# Designing a nanobody against a WYL domain-containing protein

The target is a WYL domain-containing protein from Oscillospiraceae, possibly just one domain of it.

Target sequence: MSIRAKGRRRIIVGEKTYLWYVALDADSPYRMLHILSEDKRLILSCPLRIQPAYAISKGRLFQGKATNGCWNRYVLPFAIPDEISPKFVEKLILWATLEHNASPVHSSDAPV

Starting nanobody (VHH): EVQLVESGGGLVQAGGSLRLSCVASGIDLEYAFMAWYRQPPGNERDWVATIFGGGTKYADSVKGRFTVSRDNAKNTLYLQMNSLEPEDTATYYCWDLDNDIWGQGTLVTVSS

Co-folded model of the target and the binder:
Amino acid sequence: MSIRAKGRRRIIVGEKTYLWYVALDADSPYRMLHILSEDKRLILSCPLRIQPAYAISKGRLFQGKATNGCWNRYVLPFAIPDEISPKFVEKLILWATLEHNASPVHSSDAPV
Amino acid sequence: EVQLVESGGGLVQAGGSLRLSCVASGIDLEYAFMAWYRQPPGNERDWVATIFGGGTKYADSVKGRFTVSRDNAKNTLYLQMNSLEPEDTATYYCWDLDNDIWGQGTLVTVSS
């Protein structure tokens, strides 16, 4: 297997399967956590070791709402741990898939 | 230090309703990331529902029939189960994601 194939892990969260991996950011020494659903409607990236913690959504679905596929940045309501575990990935996926009866508590920003 | 105690399970005929309770201590449910899971006899645990802040998510098999809620004054999480089917027979657990704490479970048996 190529290094990219070995670096991607599968996780089942709720009723769906996701792929996740940590990779070095091309433009900095920082690592990024990447998560994508198998149908590719949810696509998230989180820069590690940066404050405030945020997620970048590039997919067409976020928190039960259709999006336009543009980059949207969301401040996380919880910290990203120093070491990324499957449990944290599960938490992030559950958060990203929650459906709200009201507006999200965080704002969208243009991509950096 | 965190404890979760489920109750409200029992025997019910198909089409009936039950409300499960999960009383928490050592955490404040208002700010907790909580879920309901169930384990059918002889099977693995299956996800049922998640609640965090104002957001919820349900498994497709229970959507429209089950409702998760909480009473912050009683620090209690609820699962209202309506239109019960024999396939809903399982031990139901509440789960605190952040502390990785499960309750002891409460058995629900749905007879045809």

The target's site includes a helix bearing charged Lys87, Glu90 and Lys91 and hydrophobic Leu94 and Trp95, along with loops around Glu15, Pro77 and Leu98. The binder initially sets Phe33 and Phe52 against the hydrophobic residues, and Asp98 and Asp100 against the lysines. Numbering is sequential along each chain, without an antibody scheme.

Every structure and binding outcome here is computed rather than measured. Each variant is made from, and compared with, the best design so far, called the incumbent.

## G54R

What does G54R do to the strength of the complex?

Result: Nothing notable is predicted, and the starting design stays. In CDR2, Gly54 only grazes the target's Glu99 and His100. Arginine also reaches the target's Asn101 and Ser103, but just as lightly.

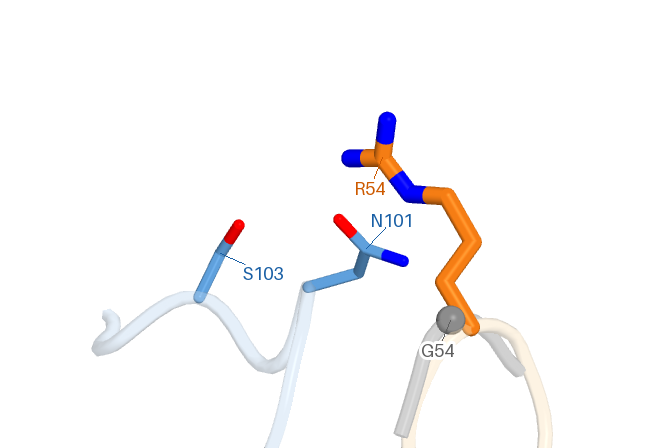
G54R, with the old residue in gray, the new in orange and the target's Asn101 and Ser103 in blue. Dashes in these pictures mark polar contacts in a single prediction; only those that persist from model to model count as bonds in the text.

## F52S/T56A

Does F52S/T56A reduce binding to the target?

Result: Yes, predicted binding falls sharply. In the incumbent's CDR2, Phe52 rests on the target's Pro77, Trp95 and Leu98, while Thr56 shares a backbone hydrogen bond with the target's Glu99. The variant cannot be placed reliably. Losing the aromatic ring is a plausible cause, though the mutations are not separated.

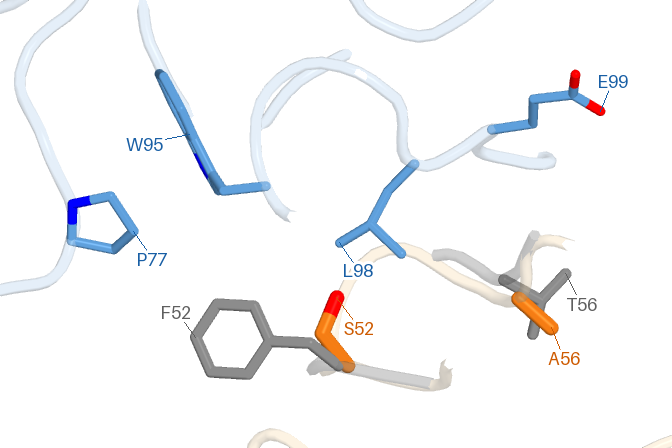
F52S/T56A laid onto the earlier pose, beside the target's Pro77, Trp95, Leu98 and Glu99.

## A59R

Can you work out how A59R affects recognition of the target?

Result: Predicted recognition improves, and this becomes the incumbent. Ala59 in CDR2 already touches the target's Glu15. Arginine keeps that contact and adds a salt bridge, and its positive charge may also offset repulsion between that glutamate and the binder's Asp60.

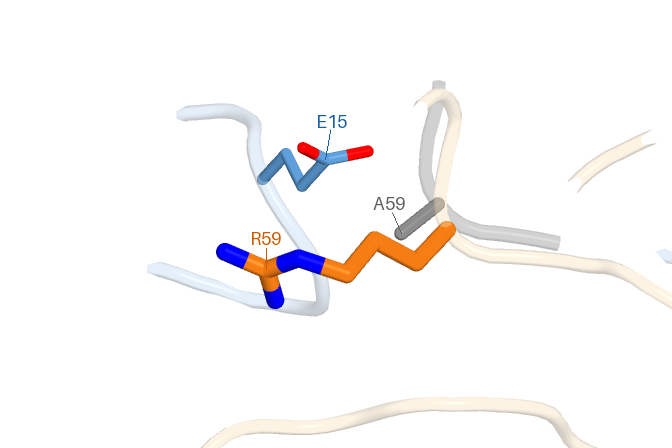
A59R beside the target's Glu15.

## F33S/T56I

Would the F33S/T56I variant outcompete the incumbent?

Result: No, it is predicted to lose badly. Phe33 in CDR1 lies against the target's Lys91, Leu94 and Trp95, a surface that serine probably cannot cover. No dependable pose emerges, and the change at binder position 56 may share the blame.

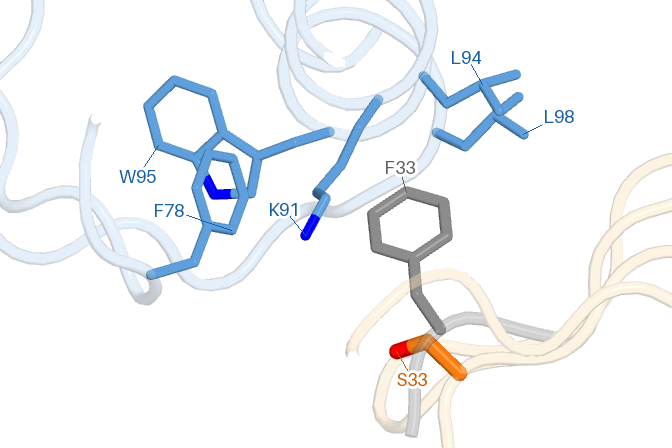
F33S with the target's Phe78, Lys91, Leu94, Trp95 and Leu98.

## L97D

What does L97D do to the strength of the complex?

Result: It greatly weakens the modelled complex. Leu97 in CDR3 packs against the target's Lys91, and with aspartate the pose becomes uncertain. An acid beside a lysine sounds attractive, but this position probably needs nonpolar contact with the lysine's hydrocarbon stem.

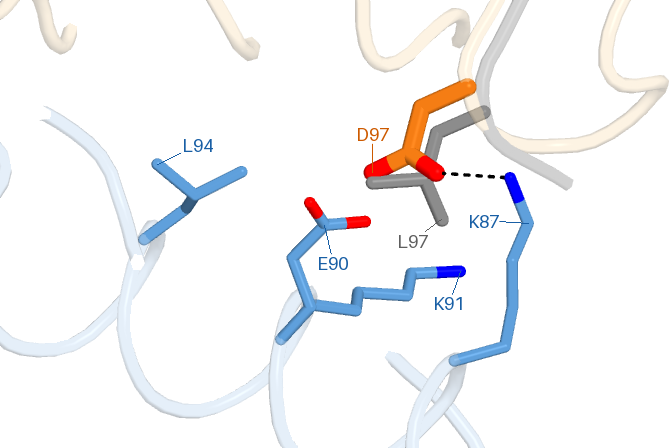
L97D with the target's Lys87, Glu90, Lys91 and Leu94.

## F33V/D100N

Does F33V/D100N reduce binding?

Result: Yes, predicted binding drops steeply. Valine is hydrophobic but lacks the reach of the binder's Phe33, and asparagine removes the charge that pairs CDR3's Asp100 with the target's Lys87. Either loss could explain why no convincing pose is found.

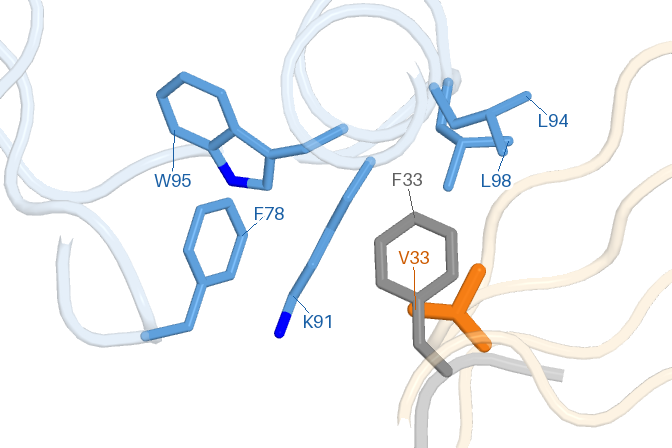
F33V with the target's Phe78, Lys91, Leu94, Trp95 and Leu98.

## G55R/R59A

How might G55R/R59A affect recognition of the target?

Result: Predicted recognition suffers. Arg55 in CDR2 leans on the target's Leu98 and His100, which glycine only brushes, but Ala59 gives up the salt bridge to the target's Glu15. The pose shifts, and the binder's Trp47 also leaves that glutamate. Undoing the earlier gain is the likeliest cause.

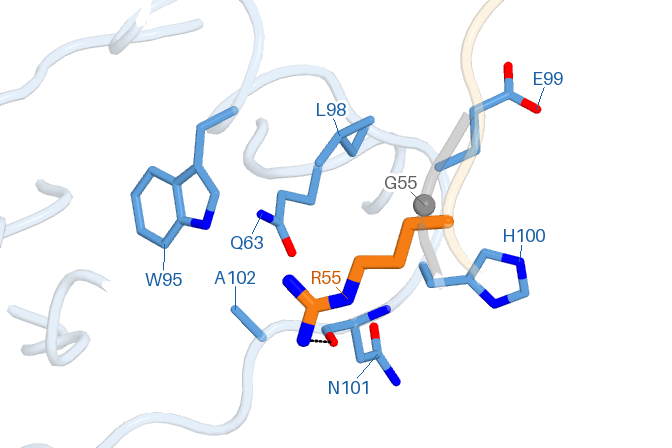
G55R among target residues including Trp95, Leu98, Glu99 and His100.

## T56V

Would the T56V variant outcompete the incumbent?

Result: Plausibly not; they are predicted to be evenly matched, so the binder keeps Thr56. Its hydrogen bond to the target's Glu99 runs between backbones and survives with valine, suggesting that the threonine hydroxyl contributes little.

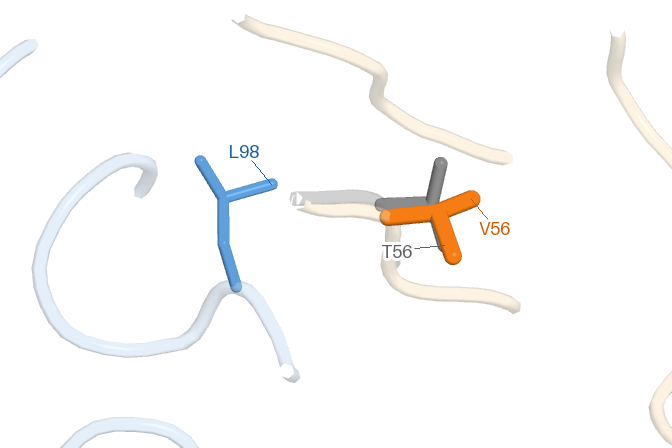
T56V beside the target's Leu98.

## G53Q/D100Y

What does G53Q/D100Y do to the strength of the complex?

Result: It strengthens the modelled complex, and both mutations join A59R in the incumbent. The binder's Tyr100 trades a salt bridge with the target's Lys87 for packing against it. Gln53 in CDR2 grazes the target's His100, where glycine has no lasting contact.

Elsewhere, the binder's Phe33 and Trp47 gain contact with the target's Leu98 and Leu94 respectively, and framework Tyr37 hydrogen-bonds to the target's Glu90. The interface seems to fit more closely, though neither mutation can take sole credit.

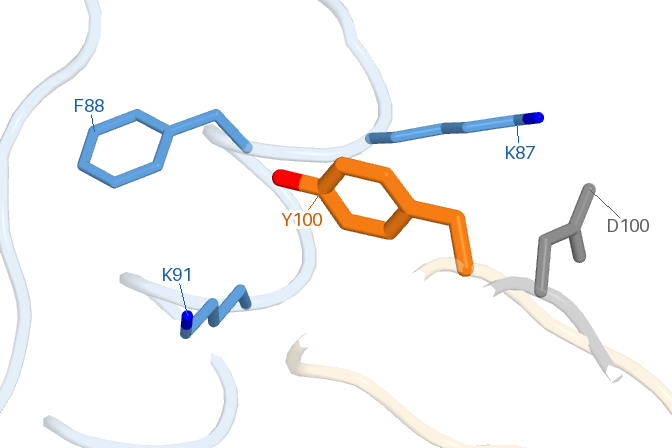
D100Y with the target's Lys87, Phe88 and Lys91.

## Y100G

Does Y100G reduce binding?

Result: Yes, the predicted loss is large. Glycine hardly reaches the target's Lys87, and the binder's Phe33 and Trp47 lose some hydrophobic contacts too. The tyrosine ring may therefore help seat the wider interface as well as cover the lysine.

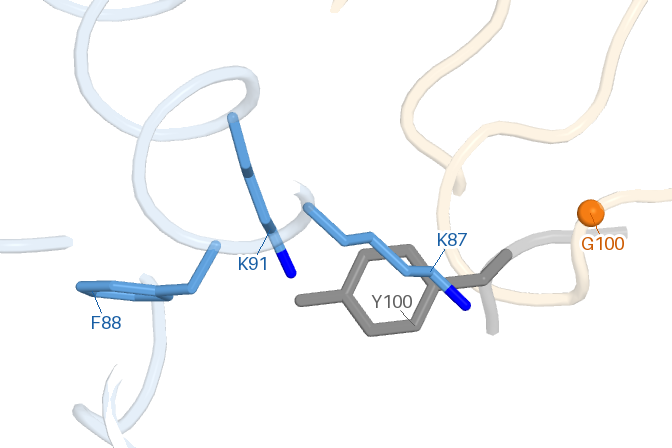
Y100G with the target's Lys87, Phe88 and Lys91.

## T56G/W95F

What effect would you expect T56G/W95F to have on recognition?

Result: Predicted recognition suffers severely. The binder's Gly56 keeps the backbone bond to the target's Glu99. In CDR3, however, Phe95 lacks the indole NH that tryptophan offers the target's Glu90, and makes no lasting contact. The binder's Leu97 loses packing too. This points toward W95F, though glycine's flexibility could contribute.

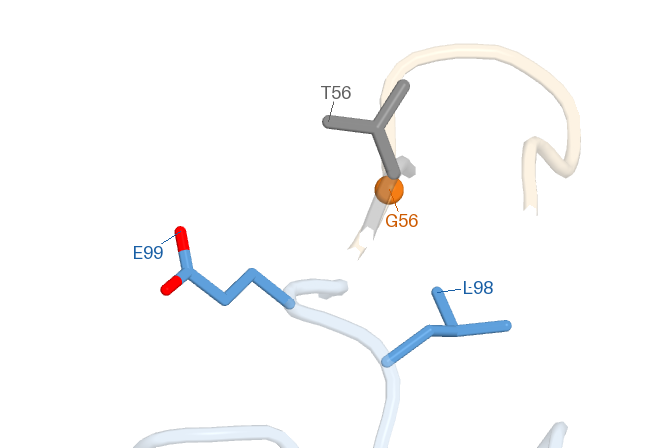
T56G beside the target's Leu98 and Glu99.

## F33E

Would the F33E variant outcompete the incumbent?

Result: No, it is expected to lose by a wide margin. The incumbent's Phe33 nestles among the target's Phe78, Lys91, Leu94, Trp95 and Leu98. With glutamate, the binder adopts a different pose and forms a salt bridge to the target's Arg49. The largely hydrophobic patch probably accommodates a charge poorly.

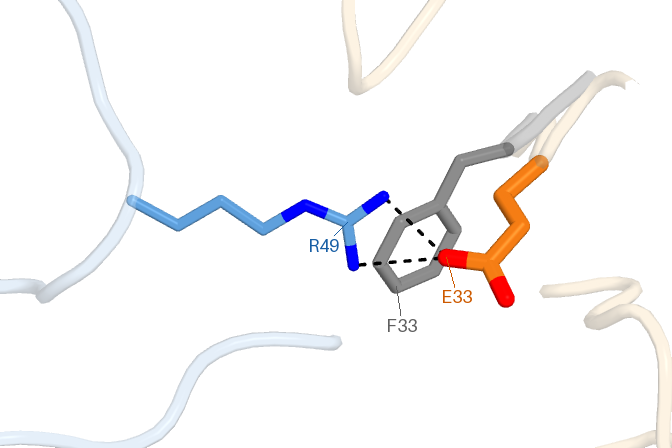
F33E beside the target's Arg49, with the old binder laid onto the new pose.

## G55K/T56A

What does G55K/T56A do to the strength of the complex?

Result: Little changes in the prediction, and the incumbent stays. The binder's Lys55 settles against the target's Leu98 and His100, while the backbone bond from position 56 to the target's Glu99 disappears. The effects may cancel, or both may be small.

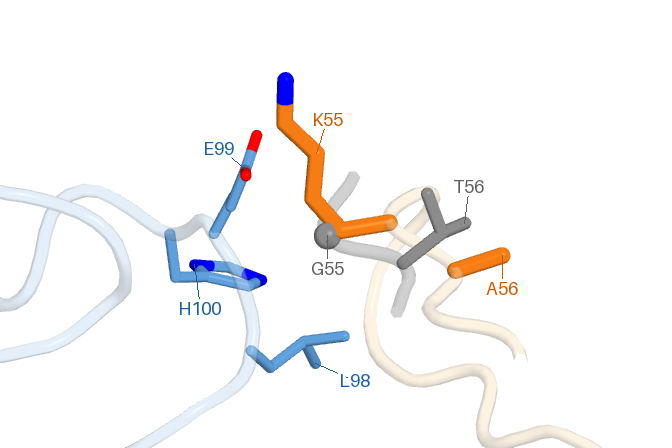
G55K/T56A with the target's Leu98, Glu99 and His100.

## F52S/R59F

Does F52S/R59F reduce binding?

Result: Yes, computed binding is far poorer. The binder gives up both the ring lying on the target's Pro77, Trp95 and Leu98 and the charge that pairs with its Glu15. No trustworthy pose remains, and both losses may matter.

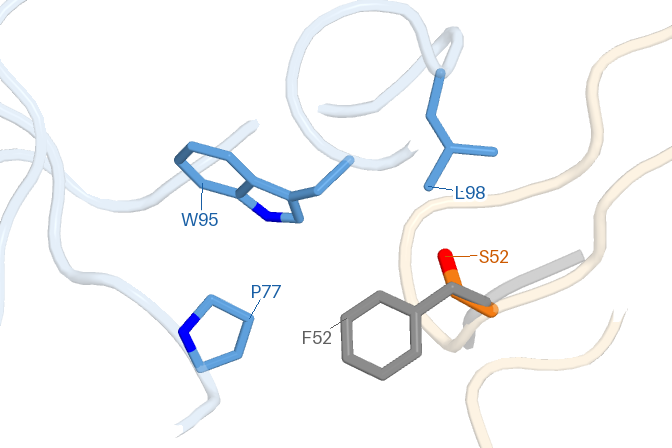
F52S laid onto the earlier pose, beside the target's Pro77, Trp95 and Leu98.

## T50F/Y100N

Can you anticipate how T50F/Y100N affects recognition?

Result: Predicted recognition deteriorates greatly. Thr50 in CDR2 already touches the target's Leu98, so phenylalanine may crowd it, while Y100N takes the ring away from the target's Lys87. Without a reliable pose, both explanations remain tentative.

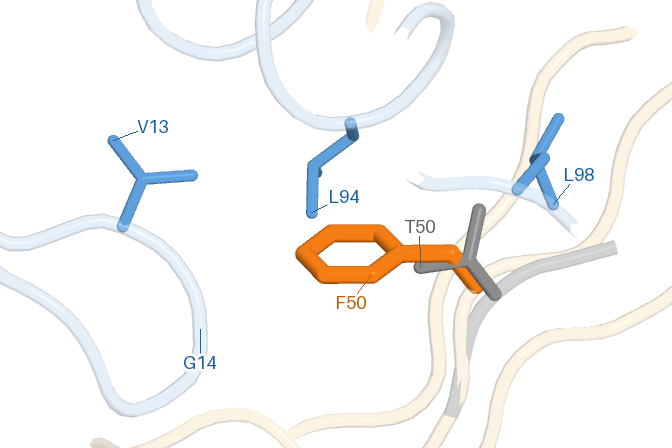
T50F laid onto the earlier pose, beside the target's Val13, Gly14, Leu94 and Leu98.

## D98R/Y100R

Would the D98R/Y100R variant outcompete the incumbent?

Result: No, it is predicted to fall far behind. The incumbent's Asp98 forms a salt bridge with the target's Lys91, and its Tyr100 covers the target's Lys87. Arginines would face those lysines with like charge, and repulsion plausibly explains the lack of a settled pose.

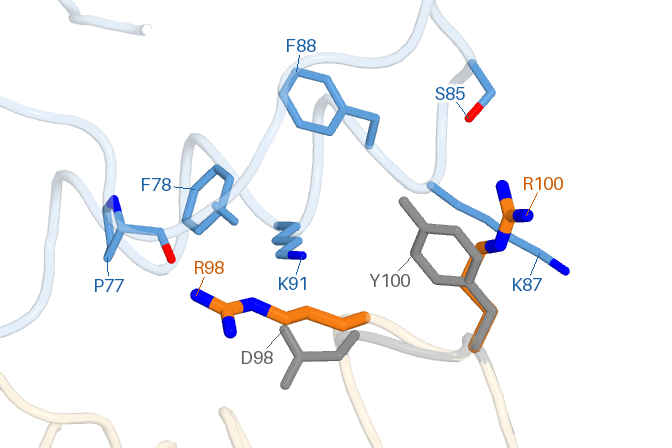
D98R/Y100R laid onto the earlier pose, near target residues including Lys87, Phe88 and Lys91.

## Q53L

What does Q53L do to the strength of the complex?

Result: It weakens the modelled complex drastically. The binder's Gln53 only skims the target's His100, yet leucine leaves the pose unresolved. The contacts do not explain so large an effect.

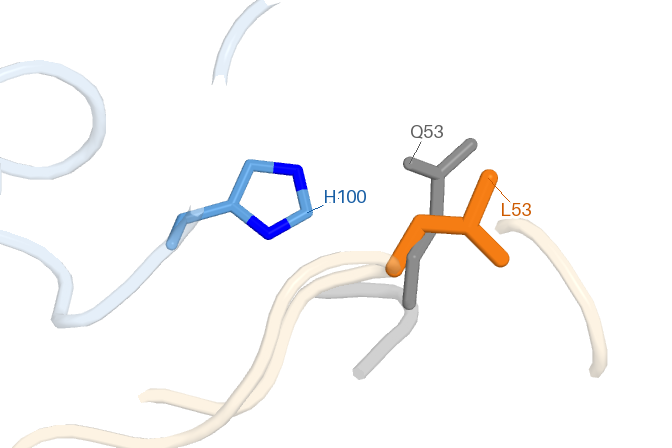
Q53L laid onto the earlier pose, beside the target's His100.

## G54I

Does G54I reduce binding?

Result: Yes, predicted binding falls heavily. The binder's Gly54 scarcely meets the target's His100, so lost contact hardly explains why the variant cannot be placed. Arginine is tolerated here in the starting design; perhaps β-branched isoleucine strains the loop, especially now that position 53 is no longer glycine.

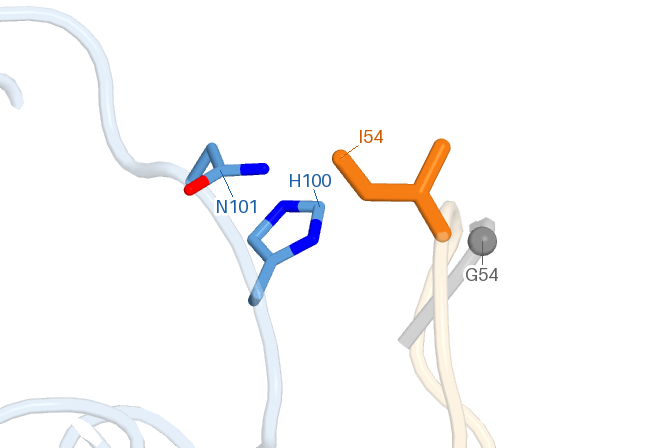
G54I laid onto the earlier pose, beside the target's His100 and Asn101.

## D28T/G55S

How might D28T/G55S affect recognition of the target?

Result: Predicted recognition improves, and both mutations are kept. Where glycine makes only glancing contact, the binder's Ser55 packs against the target's Leu98 and His100 and hydrogen-bonds to that histidine and the backbone of the target's Glu99. The binder's Thr56 loses its own backbone bond. Position 28 in CDR1 makes no lasting contact before or after, so serine is the likelier contributor, though it is not tested alone.

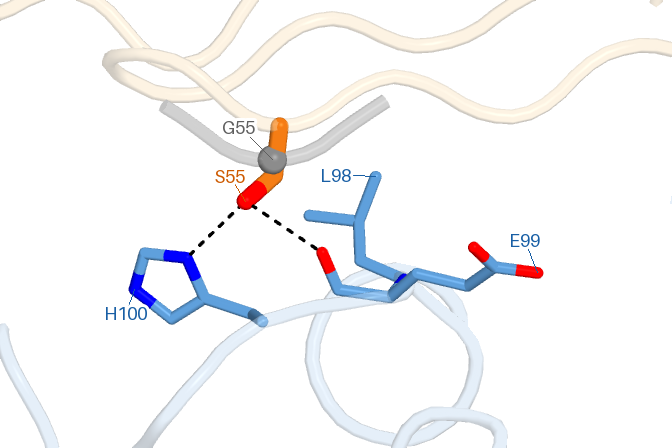
G55S with the target's Leu98, Glu99 and His100.

## What this target wants from a binder

The best design carries D28T/G53Q/G55S/A59R/D100Y. It is predicted to bind far better than the start, with a confidently modelled interface.

Final sequence: EVQLVESGGGLVQAGGSLRLSCVASGITLEYAFMAWYRQPPGNERDWVATIFQGSTKYRDSVKGRFTVSRDNAKNTLYLQMNSLEPEDTATYYCWDLDNYIWGQGTLVTVSS

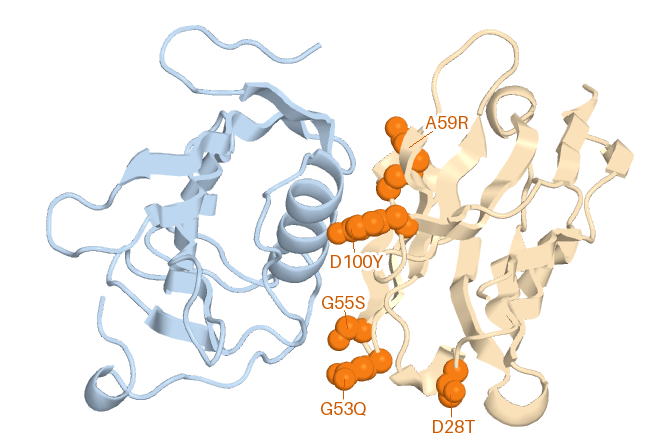
The final complex, with the target pale blue, the binder pale orange and side chains that differ from the start as orange spheres.

The predictions favor aromatic rings at binder positions 33 and 52, covering the hydrophobic surface around the target's Trp95 and Leu98. Along the charged part of the helix, they favor a mixed CDR3: Trp95 donating a hydrogen bond to the target's Glu90, nonpolar Leu97 and acidic Asp98 meeting the target's Lys91, and Tyr100 lying on the target's Lys87. At the loops, they favor a positive Arg59 opposite the target's Glu15 and, less certainly, a small hydrogen-bonding Ser55 beside the target's Glu99 and His100.

Binder position 56 appears relatively forgiving. The predictions argue against an acid at 33 or 97, glycine at 100, leucine at 53 and isoleucine at 54. On the weaker evidence of paired mutations, they also discourage shrinking the aromatics at 33, 52 or 95, adding bulk at 50, and placing positive charges opposite the target's lysines.